# Nanobody replacements against isochorismatase domain-containing protein 2

The surface this nanobody covers is a patch of strands and loops with a helix at one edge, where nonpolar side chains and exposed backbone lie among charged residues. It belongs to the target, isoform 2 of isochorismatase domain-containing protein 2. All structures here are computed, and every effect on binding is an estimate that no experiment has checked.

Target sequence: MAAARPSLGRVLPGSSVLFLCDMQEKFRHNIAYFPQIVSVAARMLKVARLLEVPVMLTEQYPQGLGPTVPELGTEGLRPLAKTCFSMVPALQQELDSRPQLRSVLLCGIEAQACILDPRSYPGLALTSLYPQNTTLDLLDRGLQVHVVVDACSSRSQVDRLVALARMRQSGAFLSTSEGLILQLVGDAVHPQFKEIQKLIKEPAPDSGLLGLFQGQNSLLH

Starting nanobody: QVQLVESGGGLVQAGGSLRLSCAASGATSSIKYFTWFRQAPGKEREFVAAVDNSDGWTTYLPSVKGRFTISRDNAKNTVYLQMSSLKPEDTAVYYCGGSDSIFFYYKKDIKYWGQGTQVTVSS

The predicted pose of the binder on its target:
Amino acid sequence: MAAARPSLGRVLPGSSVLFLCDMQEKFRHNIAYFPQIVSVAARMLKVARLLEVPVMLTEQYPQGLGPTVPELGTEGLRPLAKTCFSMVPALQQELDSRPQLRSVLLCGIEAQACILDPRSYPGLALTSLYPQNTTLDLLDRGLQVHVVVDACSSRSQVDRLVALARMRQSGAFLSTSEGLILQLVGDAVHPQFKEIQKLIKEPAPDSGLLGLFQGQNSLLH
Amino acid sequence: QVQLVESGGGLVQAGGSLRLSCAASGATSSIKYFTWFRQAPGKEREFVAAVDNSDGWTTYLPSVKGRFTISRDNAKNTVYLQMSSLKPEDTAVYYCGGSDSIFFYYKKDIKYWGQGTQVTVSS
């Protein structure tokens, strides 16, 4: 059995999964453009429900970082709770159960998750010495990754720029939410097209991405 | 290896209550989530409720939240769906399901299905 290489960036609902990562209460004031990326991720979730794209919801150390923010609209989804060291085995089991999976659409926080005050969380501070990047782990498994750039952020715009560049250089696609939504629906004859059209009629909020391209186009190279 | 048998369906007036049962037998330790789905005539089977077999965590379709309660009796290996404040739009065949995946709300991720029990809500 040979796995097909995902070289063309094609995204289909039947072989895709939406990841909603770590958009939790304690990150509200620590993540650049947090309200905007949550708004875009919520739109992606509504589309995923309409198109029956499965959704993986993750939470980093929810006892300390709190639950997923309610405005994301994740009622009904079971969060996969993780620490910096233990995320991969539980995620691997769920991904292995889906042999037709080709693509991951990634929303949320991509920066290192366990950077906390060591005096408050001493055991968790040690785990931040070995950060994990969900995108790189998925690419190592041979999956095509689409980073939903208007639904992904970090602690700062500098960290965000560097993370996006690293992910692109590693083989991930940088995609907008609207571009992915239109690719998933395929054409105007889709039974859900009218409902999806309503969801994208309003523009995505400005999440500060255009300023990242000024002076250099490293994300385009 | 796992058998799921539903019972308790029937005819009920709007505003009434009904309790569905799902008796599970066989290698049920492999089930992470017990679920209820329903299928109205001419529509696709849709998720209604789930309970996590290990810790009792529950979730519901938004349109039934507050009216339906899923529960489990570990000693009897039975899952219940207590339905109250029933509406005509709740009319459907109700299916018990078992899943080993966190994607339990998709019918494709249900490993074991019961044969279904009819619920009819008259106005």
């Amino acid at each position: 059995m040979a796995a097909a290489r995902p070289s063309l960036g094609r995204v289909l609902p039947g072989s895709s999964v939406l990841f909603l990562c770590d958009m939790q209460e304690k990150f509200r004031h620590n993540i650049a453009y947090f309200p905007q990326i949550v708004s875009v991720a919520a739109r992606m979730l509504k589309v995923a429900r309409l198109l029956e794209v499965p959704v993986m919801l993750t939470e980093q150390y929810p006892q300390g970082l709190g639950p997923t923010v309610p405005e994301l609209g994740t009622e009904g989804l079971r969060p996969l709770a993780k620490t910096c060291f233990s995320m991969v085995p539980a995620l691997q089991q769920e991904l292995d159960s889906r042999p037709q999976l080709r693509s991951v659409l990634l929303c949320g926080i991509e920066a290192q998750a366990c950077i906390l005050d060591p005096r408050s969380y001493p055991g968790l501070a040690l785990t931040s010495l070995y950060p994990q990047n969900t995108t790189l782990d998925l690419l190592d498994r041979g999956l095509q990754v689409h980073v939903v750039v208007d639904a992904c952020s970090s602690r700062s715009q500098v960290d965000r720029l560097v993370a996006l560049a690293r992910m692109r250089q590693s083989g991930a696609f940088l995609s907008t939410s609207e571009g992915l939504i239109l690719q998933l629906v395929g054409d105007a004859v889709h039974p859900q097209f009218k409902e999806i059209q309503k969801l994208i009629k309003e523009p995505a909020p400005d999440s500060g991405l255009l300023g990242l391209f000024q002076g250099q186009n490293s994300l385009l190279h | 290896q796992v058998q799921l048998v539903e019972s308790g369906g029937g005819l009920v007036q709007a505003g009434g209550s009904l309790r569905l049962s799902c008796a599970a037998s066989g290698a049920t330790s492999s089930i992470k989530y017990f679920t209820w789905f329903r299928q109205a005539p001419g529509k696709e089977r849709e998720f209604v409720a789930a309970v996590d077999n290990s810790d009792g965590w529950t979730t519901y379709l938004p349109s039934v939240k507050g009216r339906f309660t899923i529960s489990r009796d570990n000693a009897k290996n039975t899952v219940y769906l207590q339905m109250s404040s029933l509406k005509p739009e709740d009319t459907a065949v109700y299916y018990c399901g078992g899943s080993d995946s966190i994607f339990f709300y998709y019918k494709k991720d249900i490993k074991y299905w019961g044969q279904g029990t009819q619920v009819t809500v008259s106005s």

Residues are numbered sequentially along each chain, without an antibody numbering scheme. The binder's CDR2 loop lies along target G76, L77 and R78, while its CDR3 loop spreads across target E52 to M56 and reaches E94 and R98. Each candidate is compared with the working design, the best so far, which begins as the starting nanobody.

## F104I

Q: What follows when F104 in the binder's CDR3 becomes isoleucine?

A: The replacement is predicted to be harmless, with no clear gain. The phenylalanine rests against target R78, whereas isoleucine keeps no steady contact. Elsewhere, binder S101 loses its hydrogen bond to target E94, binder K32 forms a salt bridge with that glutamate, and binder Y105 shifts its hydrogen bond from the backbone of target V55 to G76. The ring seems dispensable, but the working design keeps F104.

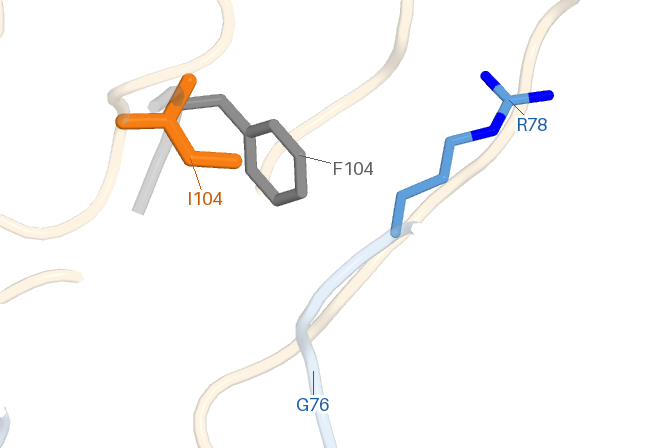
F104I near target G76 and R78, with the old side chain in gray, the new one in orange and target residues in blue. The close-ups each come from a single predicted structure, whose polar contacts are dashed; the text counts only contacts that most of the models share.

## Y33E

Q: How does the binder fare with glutamate in place of Y33 in CDR1?

A: This is predicted to be very harmful. The tyrosine only grazes target R78, yet with glutamate the model finds no reliable way to seat the binder. So slight a contact cannot explain the loss; the ring may instead support the binder's own loops. Y33 stays.

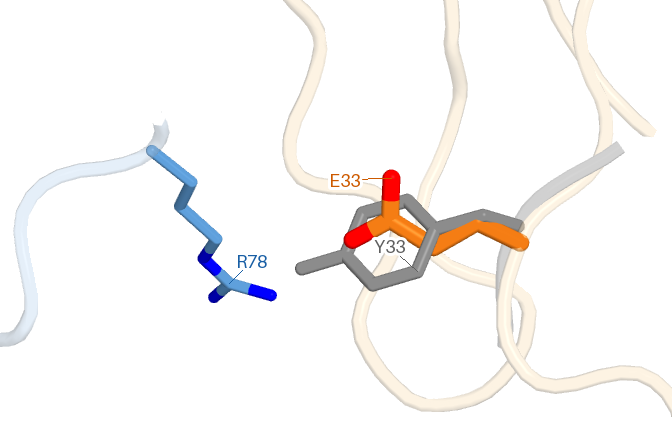
Y33E beside target R78.

## Y105F

Q: What is the effect of removing the hydroxyl from Y105 in the binder's CDR3?

A: Severe harm is predicted. The tyrosine hydrogen-bonds to the backbone of target V55 and lies against L77, while the phenylalanine candidate has no dependable bound arrangement. Since only the hydroxyl differs, it probably helps anchor the loop. Y105 is retained.

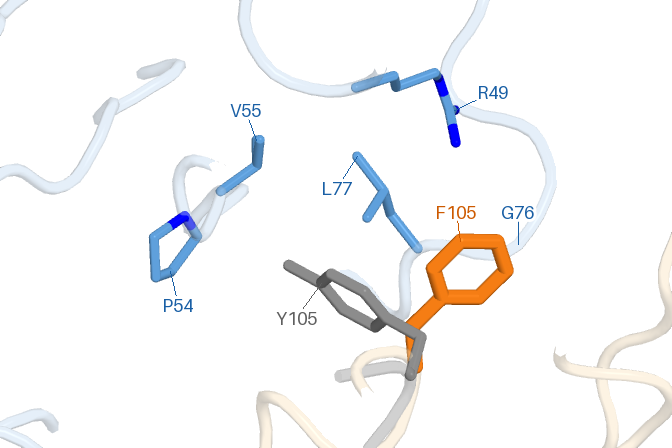
Y105F with target P54, V55, G76 and L77.

## Y33F

Q: What happens when binder Y33 becomes phenylalanine?

A: The prediction is that this is harmless, though no improvement. Phenylalanine settles against target R78, which tyrosine only brushes, and binder K108 comes near the like-charged target R98. Taken with Y33E, this suggests that the ring matters here and the hydroxyl does not. The working design is unchanged.

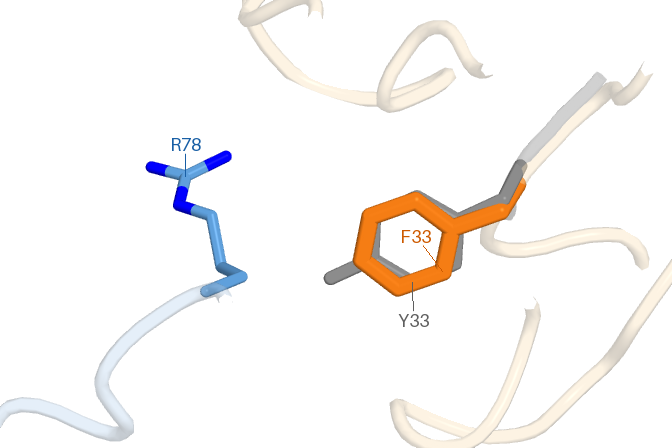
Y33F beside target R78.

## K32E

Q: What does reversing the charge of K32 in the binder's CDR1 do?

A: It is predicted to be highly harmful. The lysine has no steady target contact, yet glutamate leaves the complex uncertain. Repulsion from target E94 is a possible reason, since K32 reaches that residue in the F104I candidate, but the working design's contacts do not establish it. K32 remains.

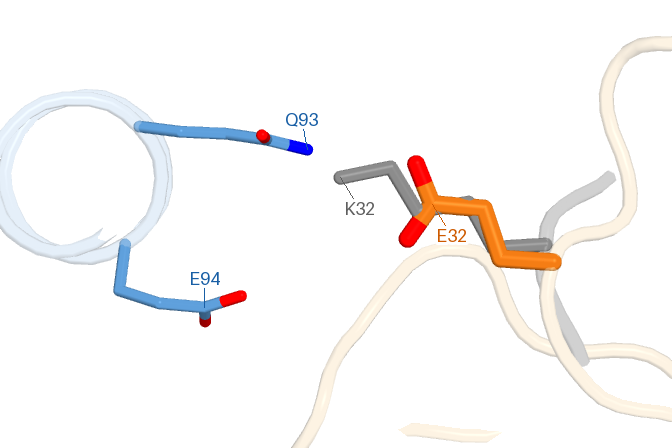
K32E near target Q93 and E94.

## T59Q

Q: How does glutamine compare with T59 in the binder's CDR2?

A: Glutamine is predicted to be very harmful. Threonine sits against target G76 and hydrogen-bonds to its backbone, and no trustworthy complex emerges after the replacement. Glutamine can also make hydrogen bonds, but may be too long for such a close approach. T59 stays.

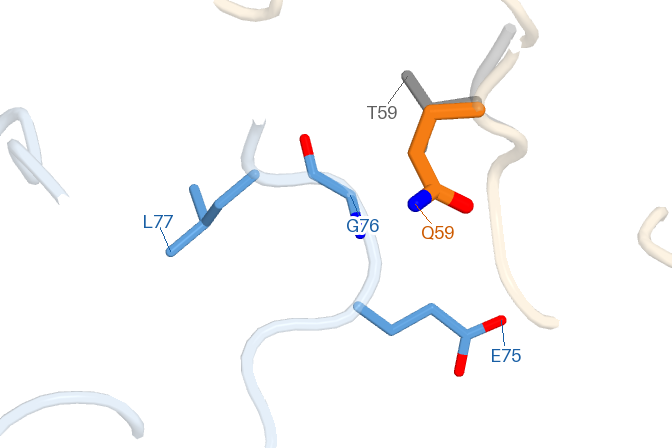
T59Q with target E75, G76 and L77.

## T59I

Q: What follows when binder T59 becomes isoleucine?

A: The predicted effect is severely harmful, and the binder's placement is again unresolved. Isoleucine shares threonine's branching, but is larger and lacks the hydroxyl suited to bonding with the backbone of target G76. Shape alone seems insufficient, and the replacement is dropped.

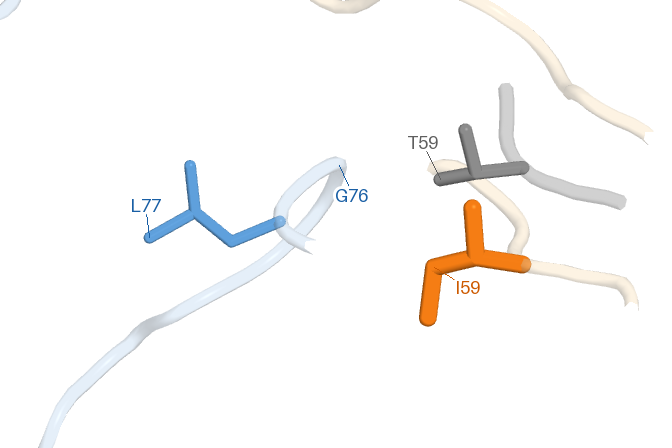
T59I next to target G76 and L77.

## D52P

Q: What is the effect of proline at D52 in the binder's CDR2?

A: Proline is predicted to be very harmful. The aspartate forms a salt bridge with target R78, as does binder D55, and the candidate yields no convincing complex. Proline both removes the charge and constrains the backbone, so either could be responsible. D52 is kept.

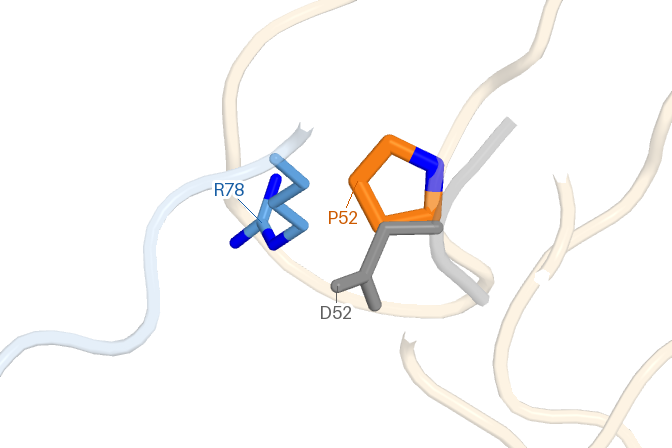
D52P beside target R78.

## Y105W

Q: How does the binder respond to tryptophan in place of Y105?

A: The replacement is predicted to be deeply harmful, leaving the binder without a settled position. Tryptophan offers a ring and a hydrogen-bond donor, but its bulk and geometry probably cannot reproduce tyrosine's bond to the target V55 backbone and its fit against L77. The working design keeps Y105.

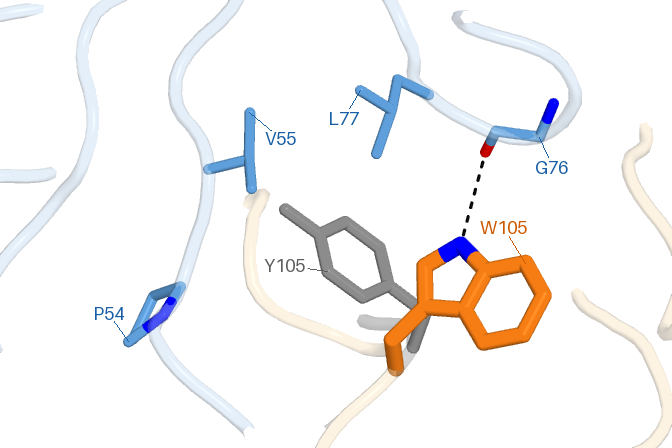
Y105W with target P54, V55, G76 and L77.

## T59E

Q: What happens with glutamate at binder T59?

A: Here the prediction is a very harmful change, with no credible bound structure. Glutamate brings length and negative charge to the spot where threonine meets the backbone of target G76. With glutamine and isoleucine also failing, the position appears to need a short side chain bearing a hydroxyl. T59 remains.

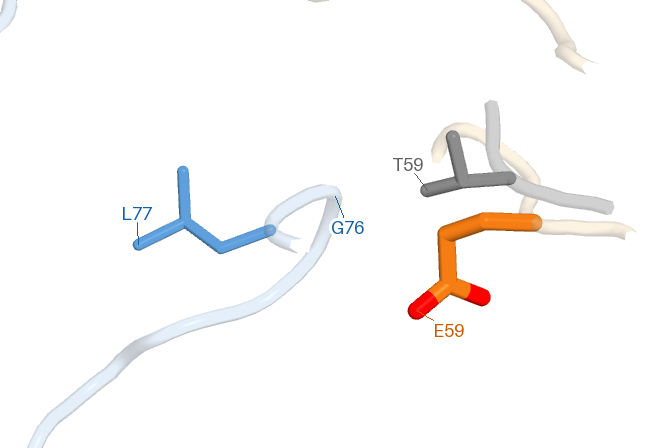
T59E next to target G76 and L77.

## Y105K

Q: What does lysine do in place of binder Y105?

A: It is predicted to be plainly harmful. Lysine lies against target G76 and bonds to its backbone, giving up tyrosine's contacts with V55 and L77. Binder F103 also loses target V55, and binder F104 loses target R78. A flexible donor may find another partner, but none of the alternatives seems to match tyrosine's combination of ring and hydroxyl. Y105 stays.

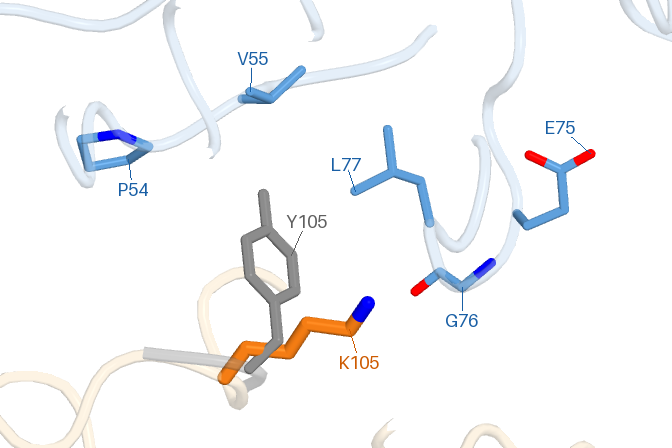
Y105K with target V55, G76 and L77.

## F103Y

Q: What follows from adding a hydroxyl to F103 in the binder's CDR3?

A: This is predicted to be harmless, leaving the design about level. Phenylalanine nestles among target V17, P54, V55, M56 and R98. Tyrosine loses V17 and M56, while binder W57 picks up target P79. The site seems to tolerate a more polar ring without rewarding it, so F103 is kept.

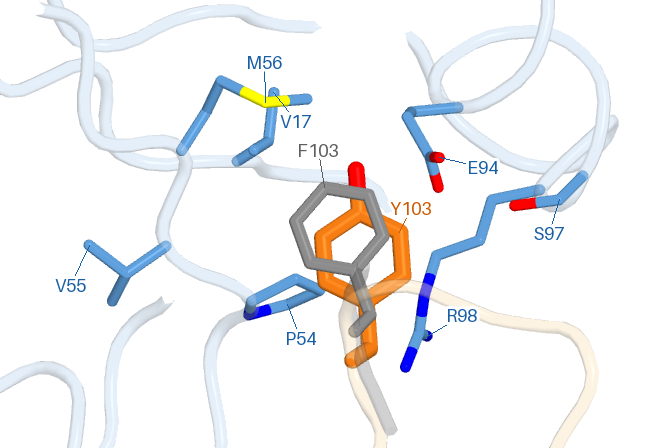
F103Y among target V17, P54, V55, M56 and R98.

## F103M

Q: How does methionine compare with binder F103?

A: Methionine is predicted to be harmless, without a clear advantage. It keeps target P54, M56 and R98 but loses V17 and V55. A sizeable nonpolar chain apparently serves about as well as a ring. The working design is unchanged.

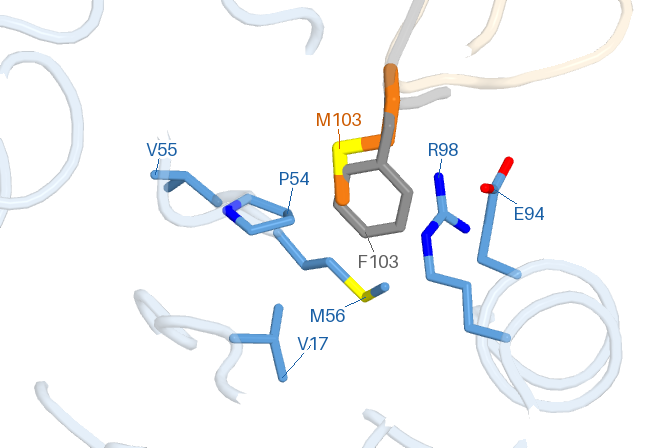
F103M among target V17, P54, V55, M56 and R98.

## F103W

Q: What is the effect of enlarging binder F103 to tryptophan?

A: The predicted result is harmless and essentially neutral. Tryptophan keeps phenylalanine's packing and adds hydrogen bonds to target S97 and the E94 backbone. However, binder S101 loses its bond to target E94, and binder Y106 loses target E52 while bonding to the V55 backbone. These shifts may offset one another, and F103 stays.

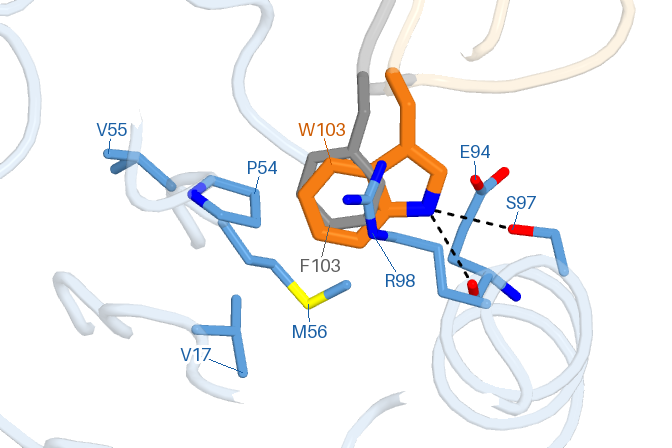
F103W with target V17, P54, M56, E94, S97 and R98.

## Y106F

Q: What happens when Y106 in the binder's CDR3 loses its hydroxyl?

A: The replacement is predicted to be helpful. Phenylalanine still covers target E52, V53 and P54, but lacks tyrosine's hydrogen bond to the V53 backbone. Binder F103 also loses target V17, and binder F104 loses target R78, so the contacts do not explain the gain. Perhaps the bond does not repay the cost of removing water from the hydroxyl. This candidate becomes the working design.

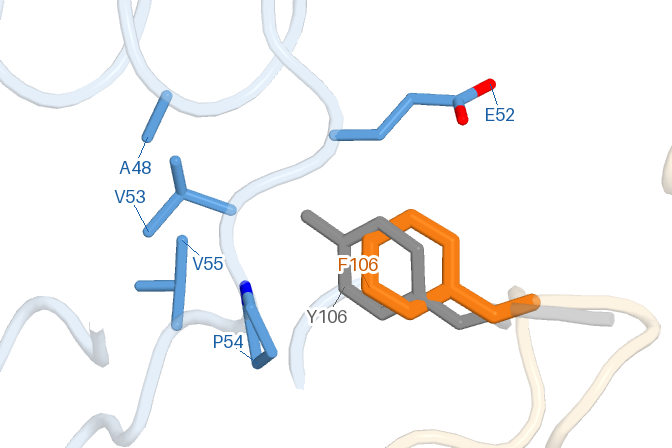
Y106F with target E52, V53 and P54.

## F106M

Q: What follows when the binder's new F106 becomes methionine?

A: Methionine is predicted to be helpful, even relative to phenylalanine. It covers the same target E52, V53 and P54. Binder F104 regains target R78 and framework P62 reaches target E75, although binder K32 now approaches the like-charged R78. A flexible nonpolar chain may let the binder settle more comfortably than either ring does. M106 is carried forward.

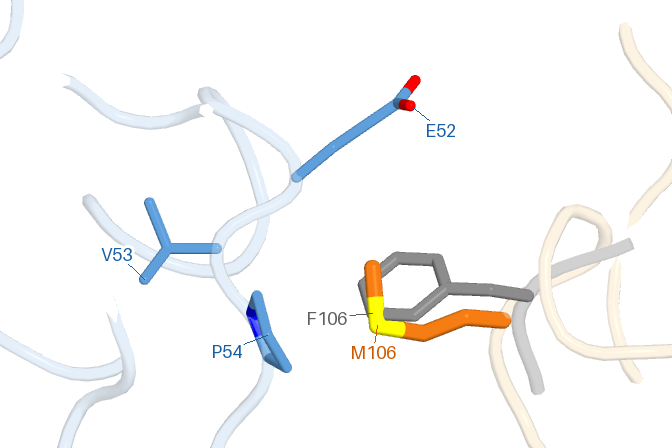
F106M with target E52, V53 and P54.

## D109Y

Q: How does the binder fare with tyrosine in place of D109 in CDR3?

A: This change is predicted to be helpful. Aspartate's salt bridge with target R98 gives way to a ring lying against P54 and R98. Binder D100 takes over the salt bridge and binder S101 hydrogen-bonds to that arginine, while binder F103 and the like-charged K108 lose their proximity to it. The gain plausibly comes from adding packing while the arginine keeps an acidic partner. Y109 joins the working design.

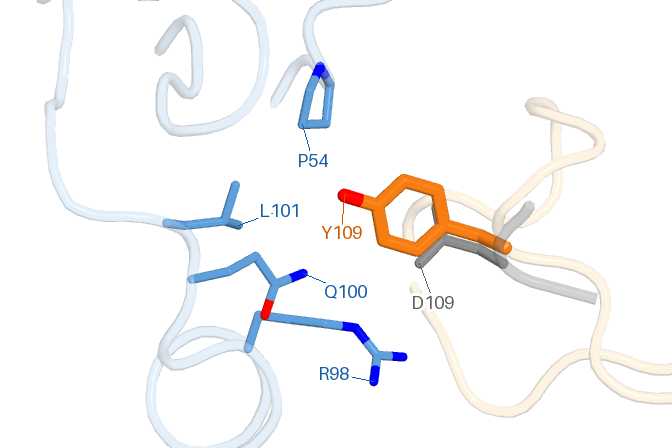
D109Y with target P54, R98, Q100 and L101.

## The resulting design

The best design carries Y106M+D109Y relative to the start. It is predicted to be far better than the starting nanobody, and its interface is modelled with confidence.

Final nanobody: QVQLVESGGGLVQAGGSLRLSCAASGATSSIKYFTWFRQAPGKEREFVAAVDNSDGWTTYLPSVKGRFTISRDNAKNTVYLQMSSLKPEDTAVYYCGGSDSIFFYMKKYIKYWGQGTQVTVSS

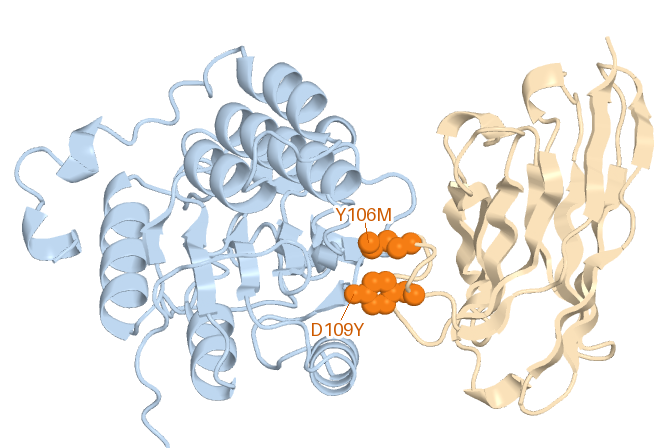
The whole final complex, with the target in pale blue, the binder in pale orange and the side chains that differ from the start as orange spheres.

## What this target wants from a binder

The predictions favor precise contacts with the target's backbone: binder T59 at target G76, and binder Y105 at target V55, with its ring against L77. They also favor acidic partners for the arginines, with binder D52 and D55 at target R78 and binder D100 at target R98, though only D52 is probed among these.

Around target P54, the predictions favor broad packing. Binder position 106 does best with flexible, nonpolar methionine, position 109 prefers tyrosine to aspartate, and position 103 accepts phenylalanine, tyrosine, methionine or tryptophan. Binder W57 and I102 add packing around target R78 but are never varied, while F104 can give way to isoleucine.

The changes to avoid, according to the predictions, are larger side chains at binder T59, replacements of Y105, proline at D52, and glutamate at K32 or Y33, where the latter appears to need a ring.